A protein surface that mixes charged and hydrophobic side chains poses a double problem, because a binder must cover the nonpolar groups without stranding the neighbouring charges away from water. The largely helical site examined here, on a bacterial PadR family transcriptional regulator, was such a surface, and the binder was a nanobody. All structures, and every gain, loss or lack of change described below, were computational estimates rather than measurements.

The target sequence was: MARRLEDLRGSLDLVILKTLSLAPTHGWGIGQRIRQMSSGVLEVNQGSLYPALQRLEKQGLIRSDWGTTDNNRRARYYRLTPSGRRALGDEIDSWERFAEGLGAVLRST

The starting nanobody sequence was: QLQLVESGGGLVQAGGSMRLSCAASRRIWLNTIGWHRQAPGKQRELVAKIYFKDIYYADSVKGRFTISRDNTKNTVYLQMNSLKVEDTAVYYCAATGPFNQIRQWGQGTQVTVSS

Computed backbone of the complex, before any changes:
């Protein structure tokens, strides 16, 4: 039951930031990494991924540079900026508060 | 903790214009900011929302209201033109997180449109 991240635009942006916090990644690798990290629960198609990368870069949360893959091809690599790390941290904190509150409700007797 | 403070409300004649502001206490990176309104005796309804450049308007305000965002001031604006008496309501801003959860409401600002 894979959830398509393009249906929740903020969620796609959040998991992109998390992916890049672990390592800079080229464009097509980000989608693959998200699927791997979620054990196949989350999917991203390329039609949603690149608009999200443009959105995040325009807001200064990520930055890209050209580099070369192992096959000597040019690829655009993305990484977090300092603002990107702050945004990721703030959103994770907000999620943890929400999840803790939800858990308290679900445990109520 | 995120806090939202609305301002700019007041009394205006029908046909007039007014701009509401929603100032956030910190950057609102991955949040959708929405303006909602509650008229007397009615339920709160979404008027407009913005996520980066993605904007939605309720049918009742399309063409008259414009939502915009100034990230340098952590502020979202609602420009209301061609105001009608039925736009009279308390206007609230709200921040919605990545999973469509409401994170915070503002206190509200009254808009009264007189004929």
């Amino acid at each position: 039951m894979a959830r398509r991240l393009e249906d929740l635009r903020g969620s796609l942006d959040l998991v992109i930031l998390k992916t890049l916090s672990l390592a800079p990644t080229h464009g097509w690798g980000i989608g693959q990494r998200i699927r791997q990290m979620s054990s196949g629960v989350l999917e991203v198609n390329q039609g949603s991924l690149y608009p999200a990368l443009q959105r995040l870069e325009k807001q200064g949360l990520i930055r890209s540079d050209w580099g070369t893959t192992d096959n000597n091809r040019r690829a655009r690599y993305y990484r977090l900026t300092p603002s990107g790390r702050r945004a990721l941290g703030d959103e994770i904190d907000s999620w943890e508060r929400f999840a803790e509150g939800l858990g308290a409700v679900l445990r109520s007797t | 903790q995120l806090q939202l403070v609305e301002s700019g409300g007041g009394l205006v004649q029908a046909g007039g214009s007014m701009r509401l502001s929603c100032a956030a206490s910190r950057r609102i990176w991955l949040n959708t900011i929405g303006w909602h309104r509650q008229a007397p005796g009615k339920q709160r309804e979404l008027v407009a929302k913005i996520y980066f450049k993605d904007i939605y308007y309720a049918d009742s305000v399309k063409g008259r209201f414009t939502i915009s965002r100034d990230n340098t001031k952590n502020t979202v604006y609602l420009q209301m033109n061609s105001l009608k008496v039925e736009d009279t309501a308390v206007y609230y801003c709200a921040a919605t997180g990545p999973f469509n959860q409401i994170r915070q409401w503002g206190q509200g600002t009254q808009v009264t449109v007189s004929s």

Residues were numbered sequentially along each chain, not by an antibody scheme. Each variant was compared with the parent sequence, meaning the best design up to that point.

Predicted affinity fell after substitution of P to K at position 98, in CDR3. The proline had rested against target G10, S11 and E91, whereas the lysine variant could not be placed reliably. A long, charged side chain may have suited this close approach poorly, despite the nearby glutamate.

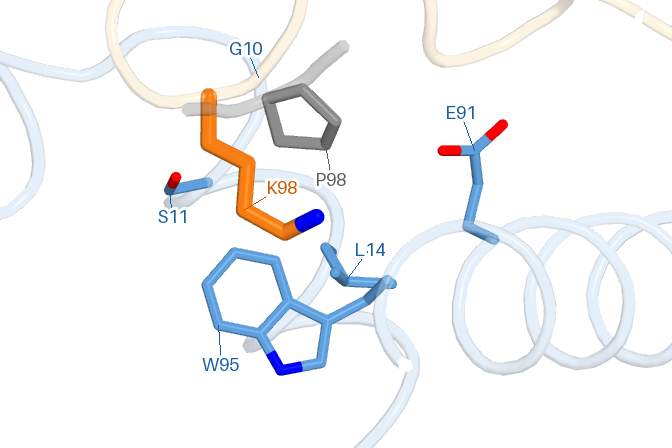
P (gray) to K (orange) at position 98, with target G10, S11 and E91 in blue. The close-ups each come from a single predicted structure, whose polar contacts are dashed; only those that persist from model to model count as bonds in the text.

The variant with W to V at position 29, in CDR1, was predicted to enhance affinity and became the parent sequence. Tryptophan had contacted target L61, S83 and A87, while valine lay against Q59 and L61. Binder R26 gained a salt bridge to target E91 and a hydrogen bond to S94, although binder R103 lost its bridge to E91. The smaller residue probably let the loop settle differently.

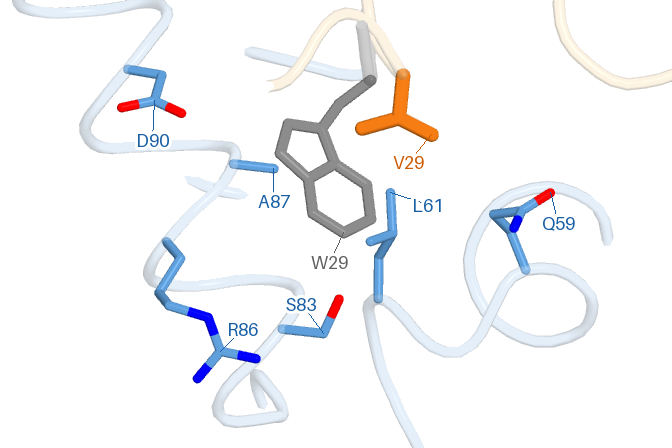
W to V at position 29, with target Q59, L61, S83 and A87.

Changing Q to G at position 101, in CDR3, seemed not to matter for predicted binding, and the parent sequence was kept. Glutamine had lain against target W95 and F98, while glycine only grazed F98. The polar side chain apparently contributed little, or a new backbone hydrogen bond from binder P98 to target S11 offset its loss.

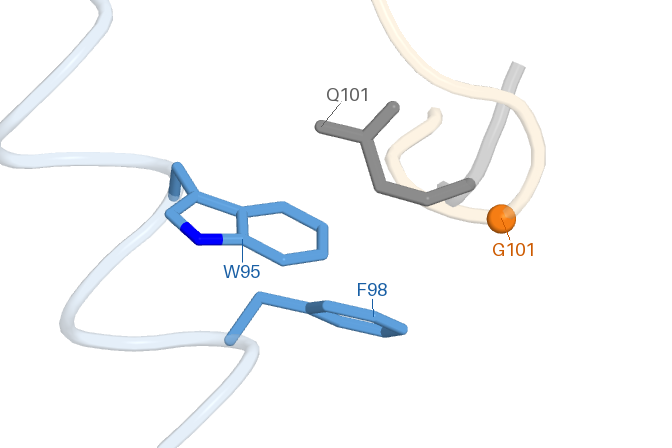
Q to G at position 101, with target W95 and F98.

Computed affinity dropped sharply after substitution of L to W at position 30, in CDR1. Leucine had fitted against target L17, A87 and E91, and no dependable binding mode emerged with tryptophan. The indole was probably too bulky for that space.

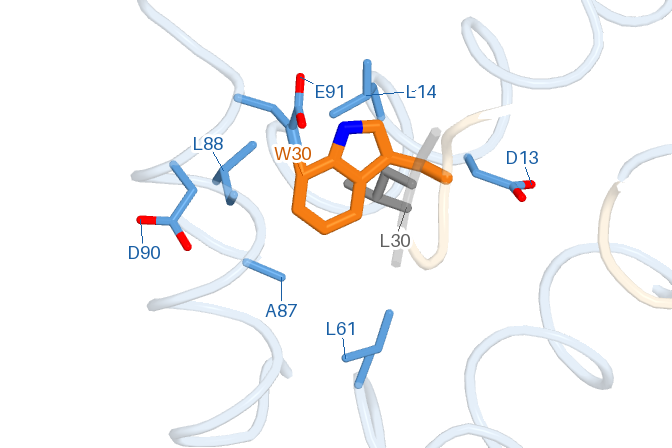
L to W at position 30, with target L14, A87 and E91.

The variant with R to D at position 26, in CDR1, was predicted to lower affinity greatly. Arginine had contacted target D90, paired with E91 and hydrogen-bonded to S94. Aspartate gave up these interactions and set a negative charge beside D90, presumably turning attraction to this acidic patch into repulsion.

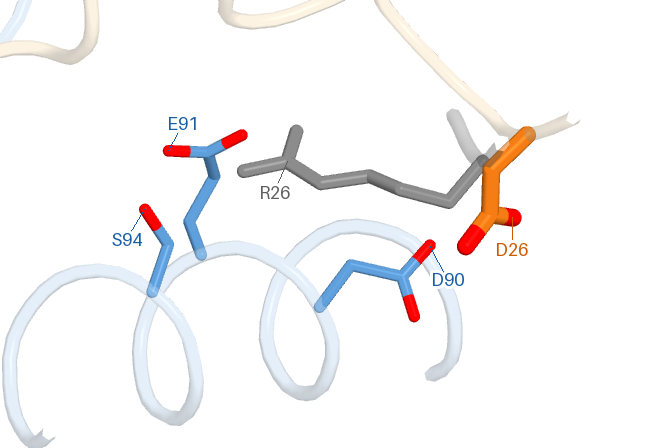
R to D at position 26, with target D90, E91 and S94.

Changing F to W at position 52, in CDR2, appeared to hurt modelled binding severely. The phenyl ring had nestled among target R55, L56, Q59 and L61, but the tryptophan variant had no well-defined orientation. Aromatic character alone seemed insufficient, perhaps because the larger ring did not fit.

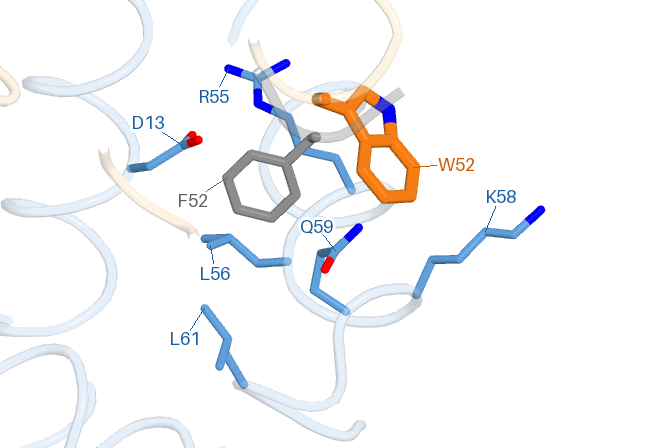
F to W at position 52, with target R55, L56, Q59 and L61.

Expected affinity was reduced after substitution of P to L at position 98. In this parent sequence, proline had touched target G10, L14 and E91 and shared a main-chain hydrogen bond with S11. Leucine instead contacted target S11, L14 and W95, while binder F99 lost its packing against S11 and L14. Together with the lysine result, this suggested that the compact, rigid proline helped to position CDR3.

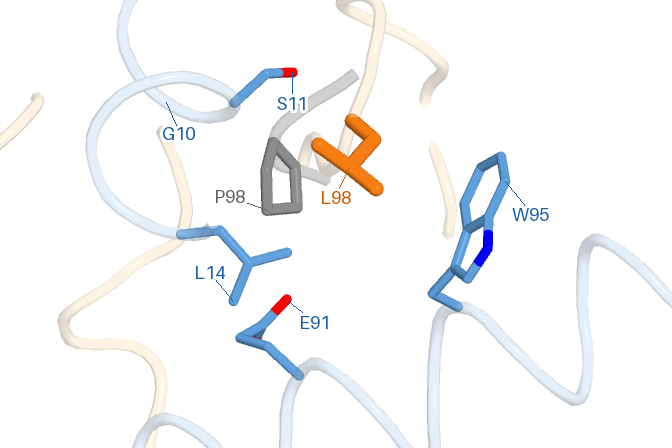
P to L at position 98, with target G10, S11, L14, E91 and W95.

The variant with F to H at position 52 was computed to lower affinity. Histidine stayed against target R55 and Q59 and hydrogen-bonded to D13 and Q59, but no longer reached L56 or L61. The polar bonds apparently did not repay the loss of hydrophobic contact.

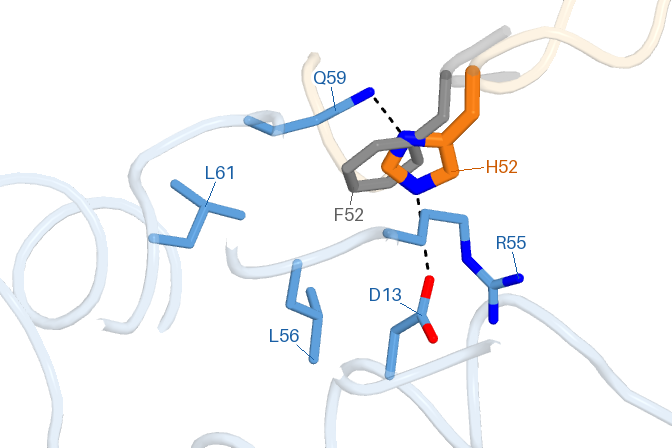
F to H at position 52, with target D13, R55, L56, Q59 and L61.

Changing Y to R at position 51, in CDR2, seemed very damaging to predicted binding. Tyrosine had lain over target R9 and G10 and hydrogen-bonded to D13. The arginine variant gave no trustworthy complex, so repulsion from target R9 or R55 remained only a possible explanation.

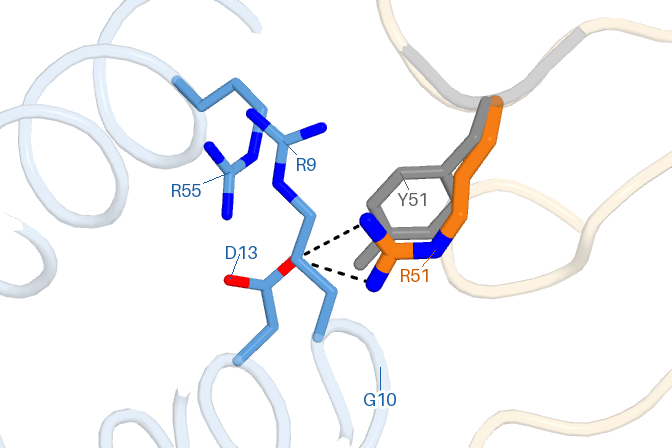
Y to R at position 51, with target R9, G10, D13 and R55.

Modelled affinity declined after substitution of D to Y at position 54, in CDR2. Aspartate had formed a salt bridge with target R9. Tyrosine still touched R9 and added packing and a hydrogen bond with target R55, but the charge pair was probably worth more. Binder F52 also lost contact with target L56 and L61.

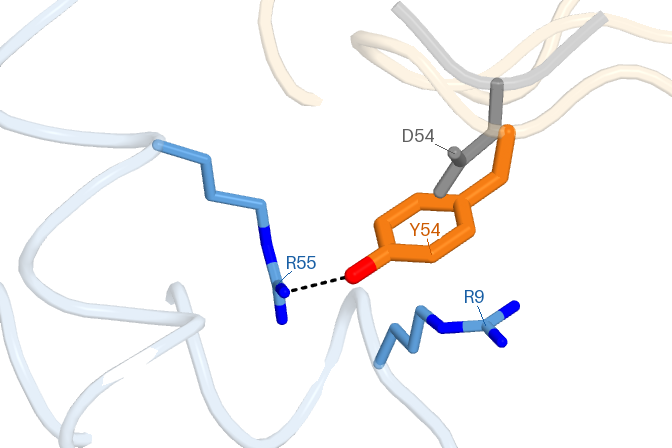
D to Y at position 54, with target R9 and R55.

The variant with F to D at position 52 was predicted to weaken binding. Aspartate formed a salt bridge with target R55 but gave up L56, Q59 and L61. The nanobody shifted on the surface, and its R26 exchanged target E91 for D90 as a charge partner. Here an ion pair seemed a poor replacement for a fitted nonpolar ring.

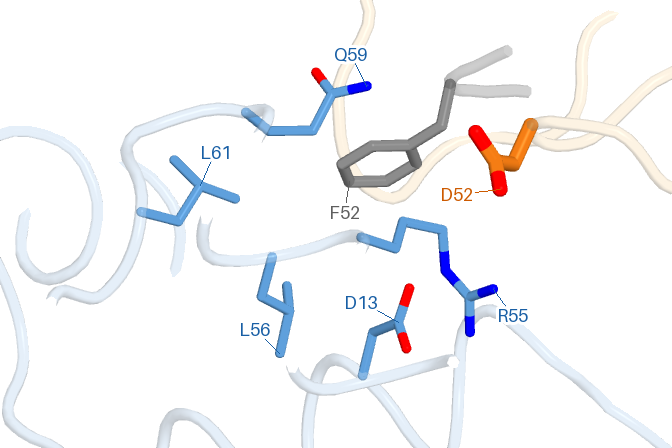
F to D at position 52, with target R55, L56, Q59 and L61.

Changing K to D at position 53, in CDR2, appeared to help predicted binding, and the substitution was carried forward. Lysine had made only glancing contact with the like-charged target K58, whereas aspartate formed a salt bridge with it. No other contacts changed, making charge complementarity the likely cause.

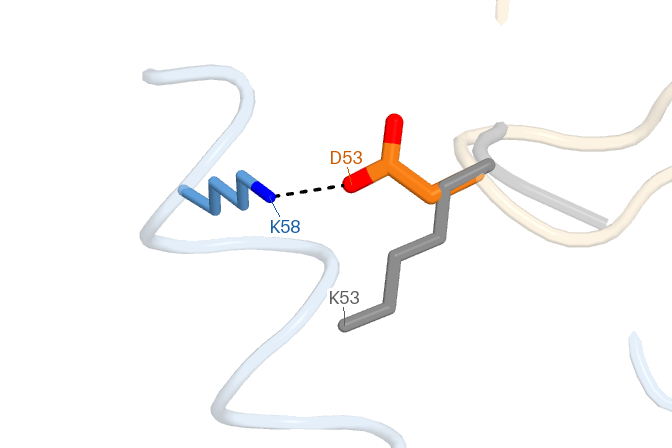
K to D at position 53, with target K58.

Predicted affinity was greatly reduced after substitution of L to V at position 30. Leucine had reached target L17, A87 and E91, while the placement of the valine variant was uncertain. With both a smaller and a larger hydrophobic residue disfavored, the site seemed to require the length and shape of leucine.

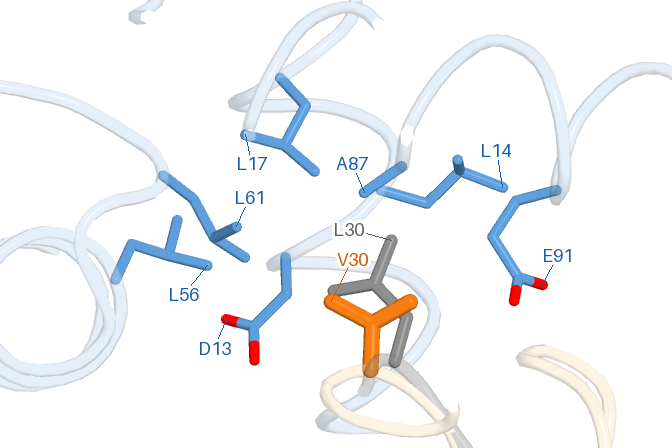
L to V at position 30, with target L17, A87 and E91.

The variant with Q to I at position 101 was computed to enhance affinity and became the parent sequence. Isoleucine contacted the same target residues as glutamine, W95 and F98. Nearby, binder F99 exchanged target L14 for L8, and binder P98 lost its main-chain bond to target S11. A hydrocarbon side chain probably suited the aromatic surface better, consistent with glutamine having offered no clear advantage over glycine.

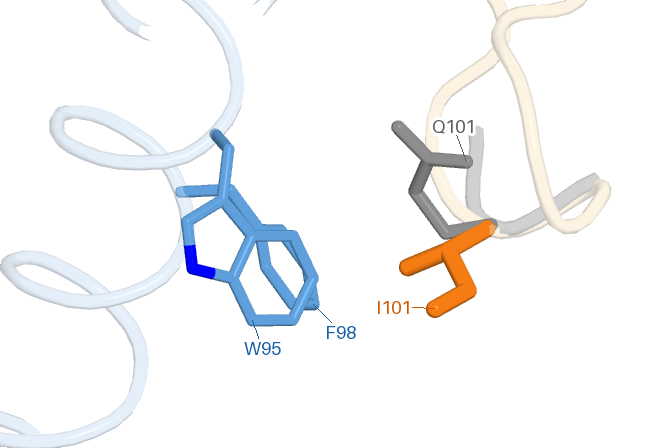
Q to I at position 101, with target W95 and F98.

Changing Y to R at position 51, now in the updated parent sequence, again seemed to hurt modelled binding severely. Arginine formed a salt bridge with target D13, but lost the tyrosine's contacts with R9 and G10 and lay close to the positive R55. Lost packing and repulsion plausibly outweighed the new ion pair.

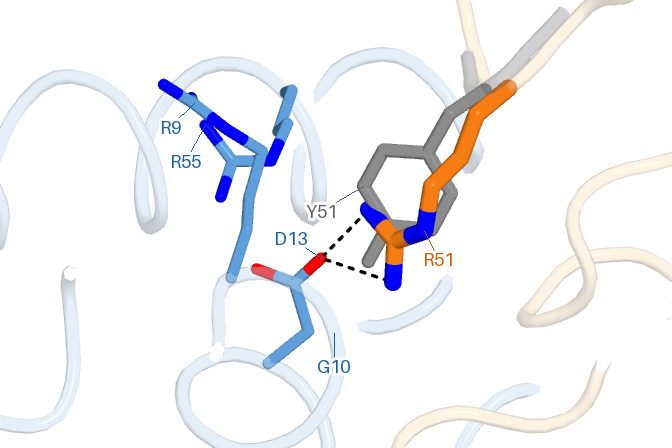
Y to R at position 51, with target R9, G10, D13 and R55.

Computed affinity fell steeply after substitution of Y to N at position 51. No reliable arrangement replaced the one in which tyrosine met target R9, G10 and D13. Because asparagine is neutral, repulsion alone could not explain the sensitivity of this position, and the ring and reach of tyrosine probably mattered.

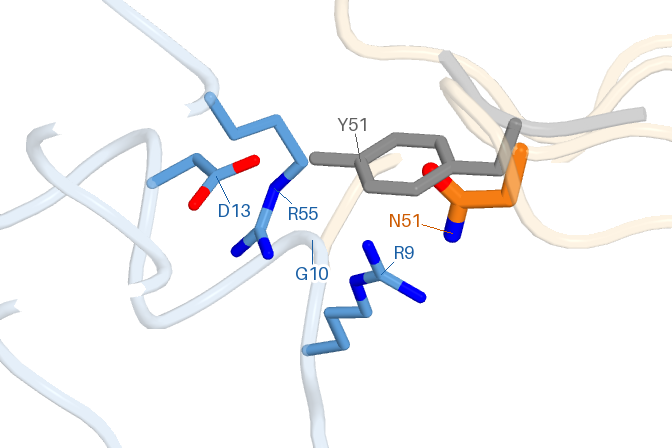
Y to N at position 51, with target R9, G10, D13 and R55.

The variant with N to F at position 100, in CDR3, was predicted to lower affinity. Asparagine had only brushed target R9, and phenylalanine made contact with target L8. Binder I101 lost target W95 as binder F99 gained it, so the added ring may have disturbed the loop, although the contacts did not clearly explain the result.

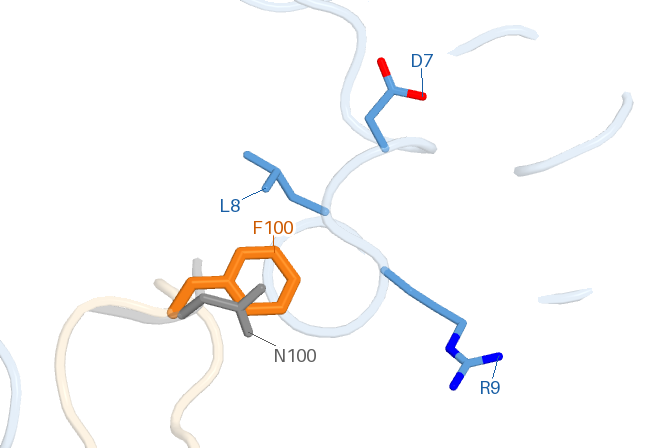
N to F at position 100, with target D7, L8 and R9.

The best design overall combined W to V at position 29, K to D at position 53 and Q to I at position 101. It was predicted to bind far better than the starting nanobody, and its interface was modelled with confidence.

Its sequence was: QLQLVESGGGLVQAGGSMRLSCAASRRIVLNTIGWHRQAPGKQRELVAKIYFDDIYYADSVKGRFTISRDNTKNTVYLQMNSLKVEDTAVYYCAATGPFNIIRQWGQGTQVTVSS

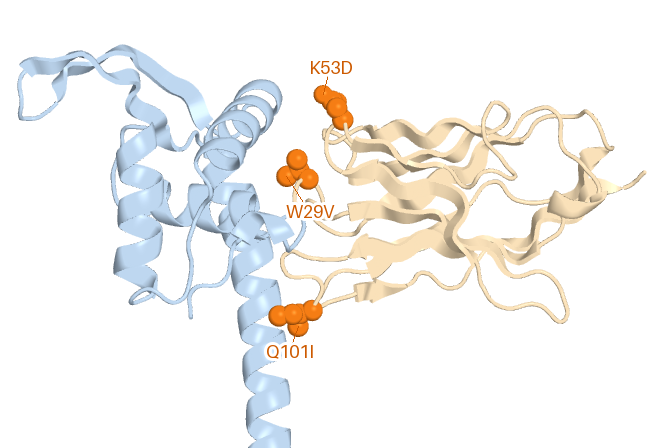
The final complex, with the target in pale blue, the binder in pale orange and the substituted side chains as orange spheres.

Taken together, the predictions favored an interface carried by closely fitted binder side chains: leucine at 30 against target L17 and E91, tyrosine at 51 spanning target R9, G10 and D13, phenylalanine at 52 reaching target L56 and L61, and proline at 98 beside target G10 and L14. Around these, they favored complementary charges, with arginine at 26 facing target D90 and E91, and aspartates at 53 and 54 facing target K58 and R9, respectively. Branched aliphatic residues were preferred at binder position 29, beside target L61, and at 101, against target W95 and F98.

The changes to avoid, on these predictions, were placing like charges together, resizing the residues at binder positions 30 and 52, replacing the tyrosine at 51 or the proline at 98, and adding an aromatic ring at 54 or 100. A new salt bridge was favored where it replaced a like-charge pairing, but not where it cost a well-packed ring.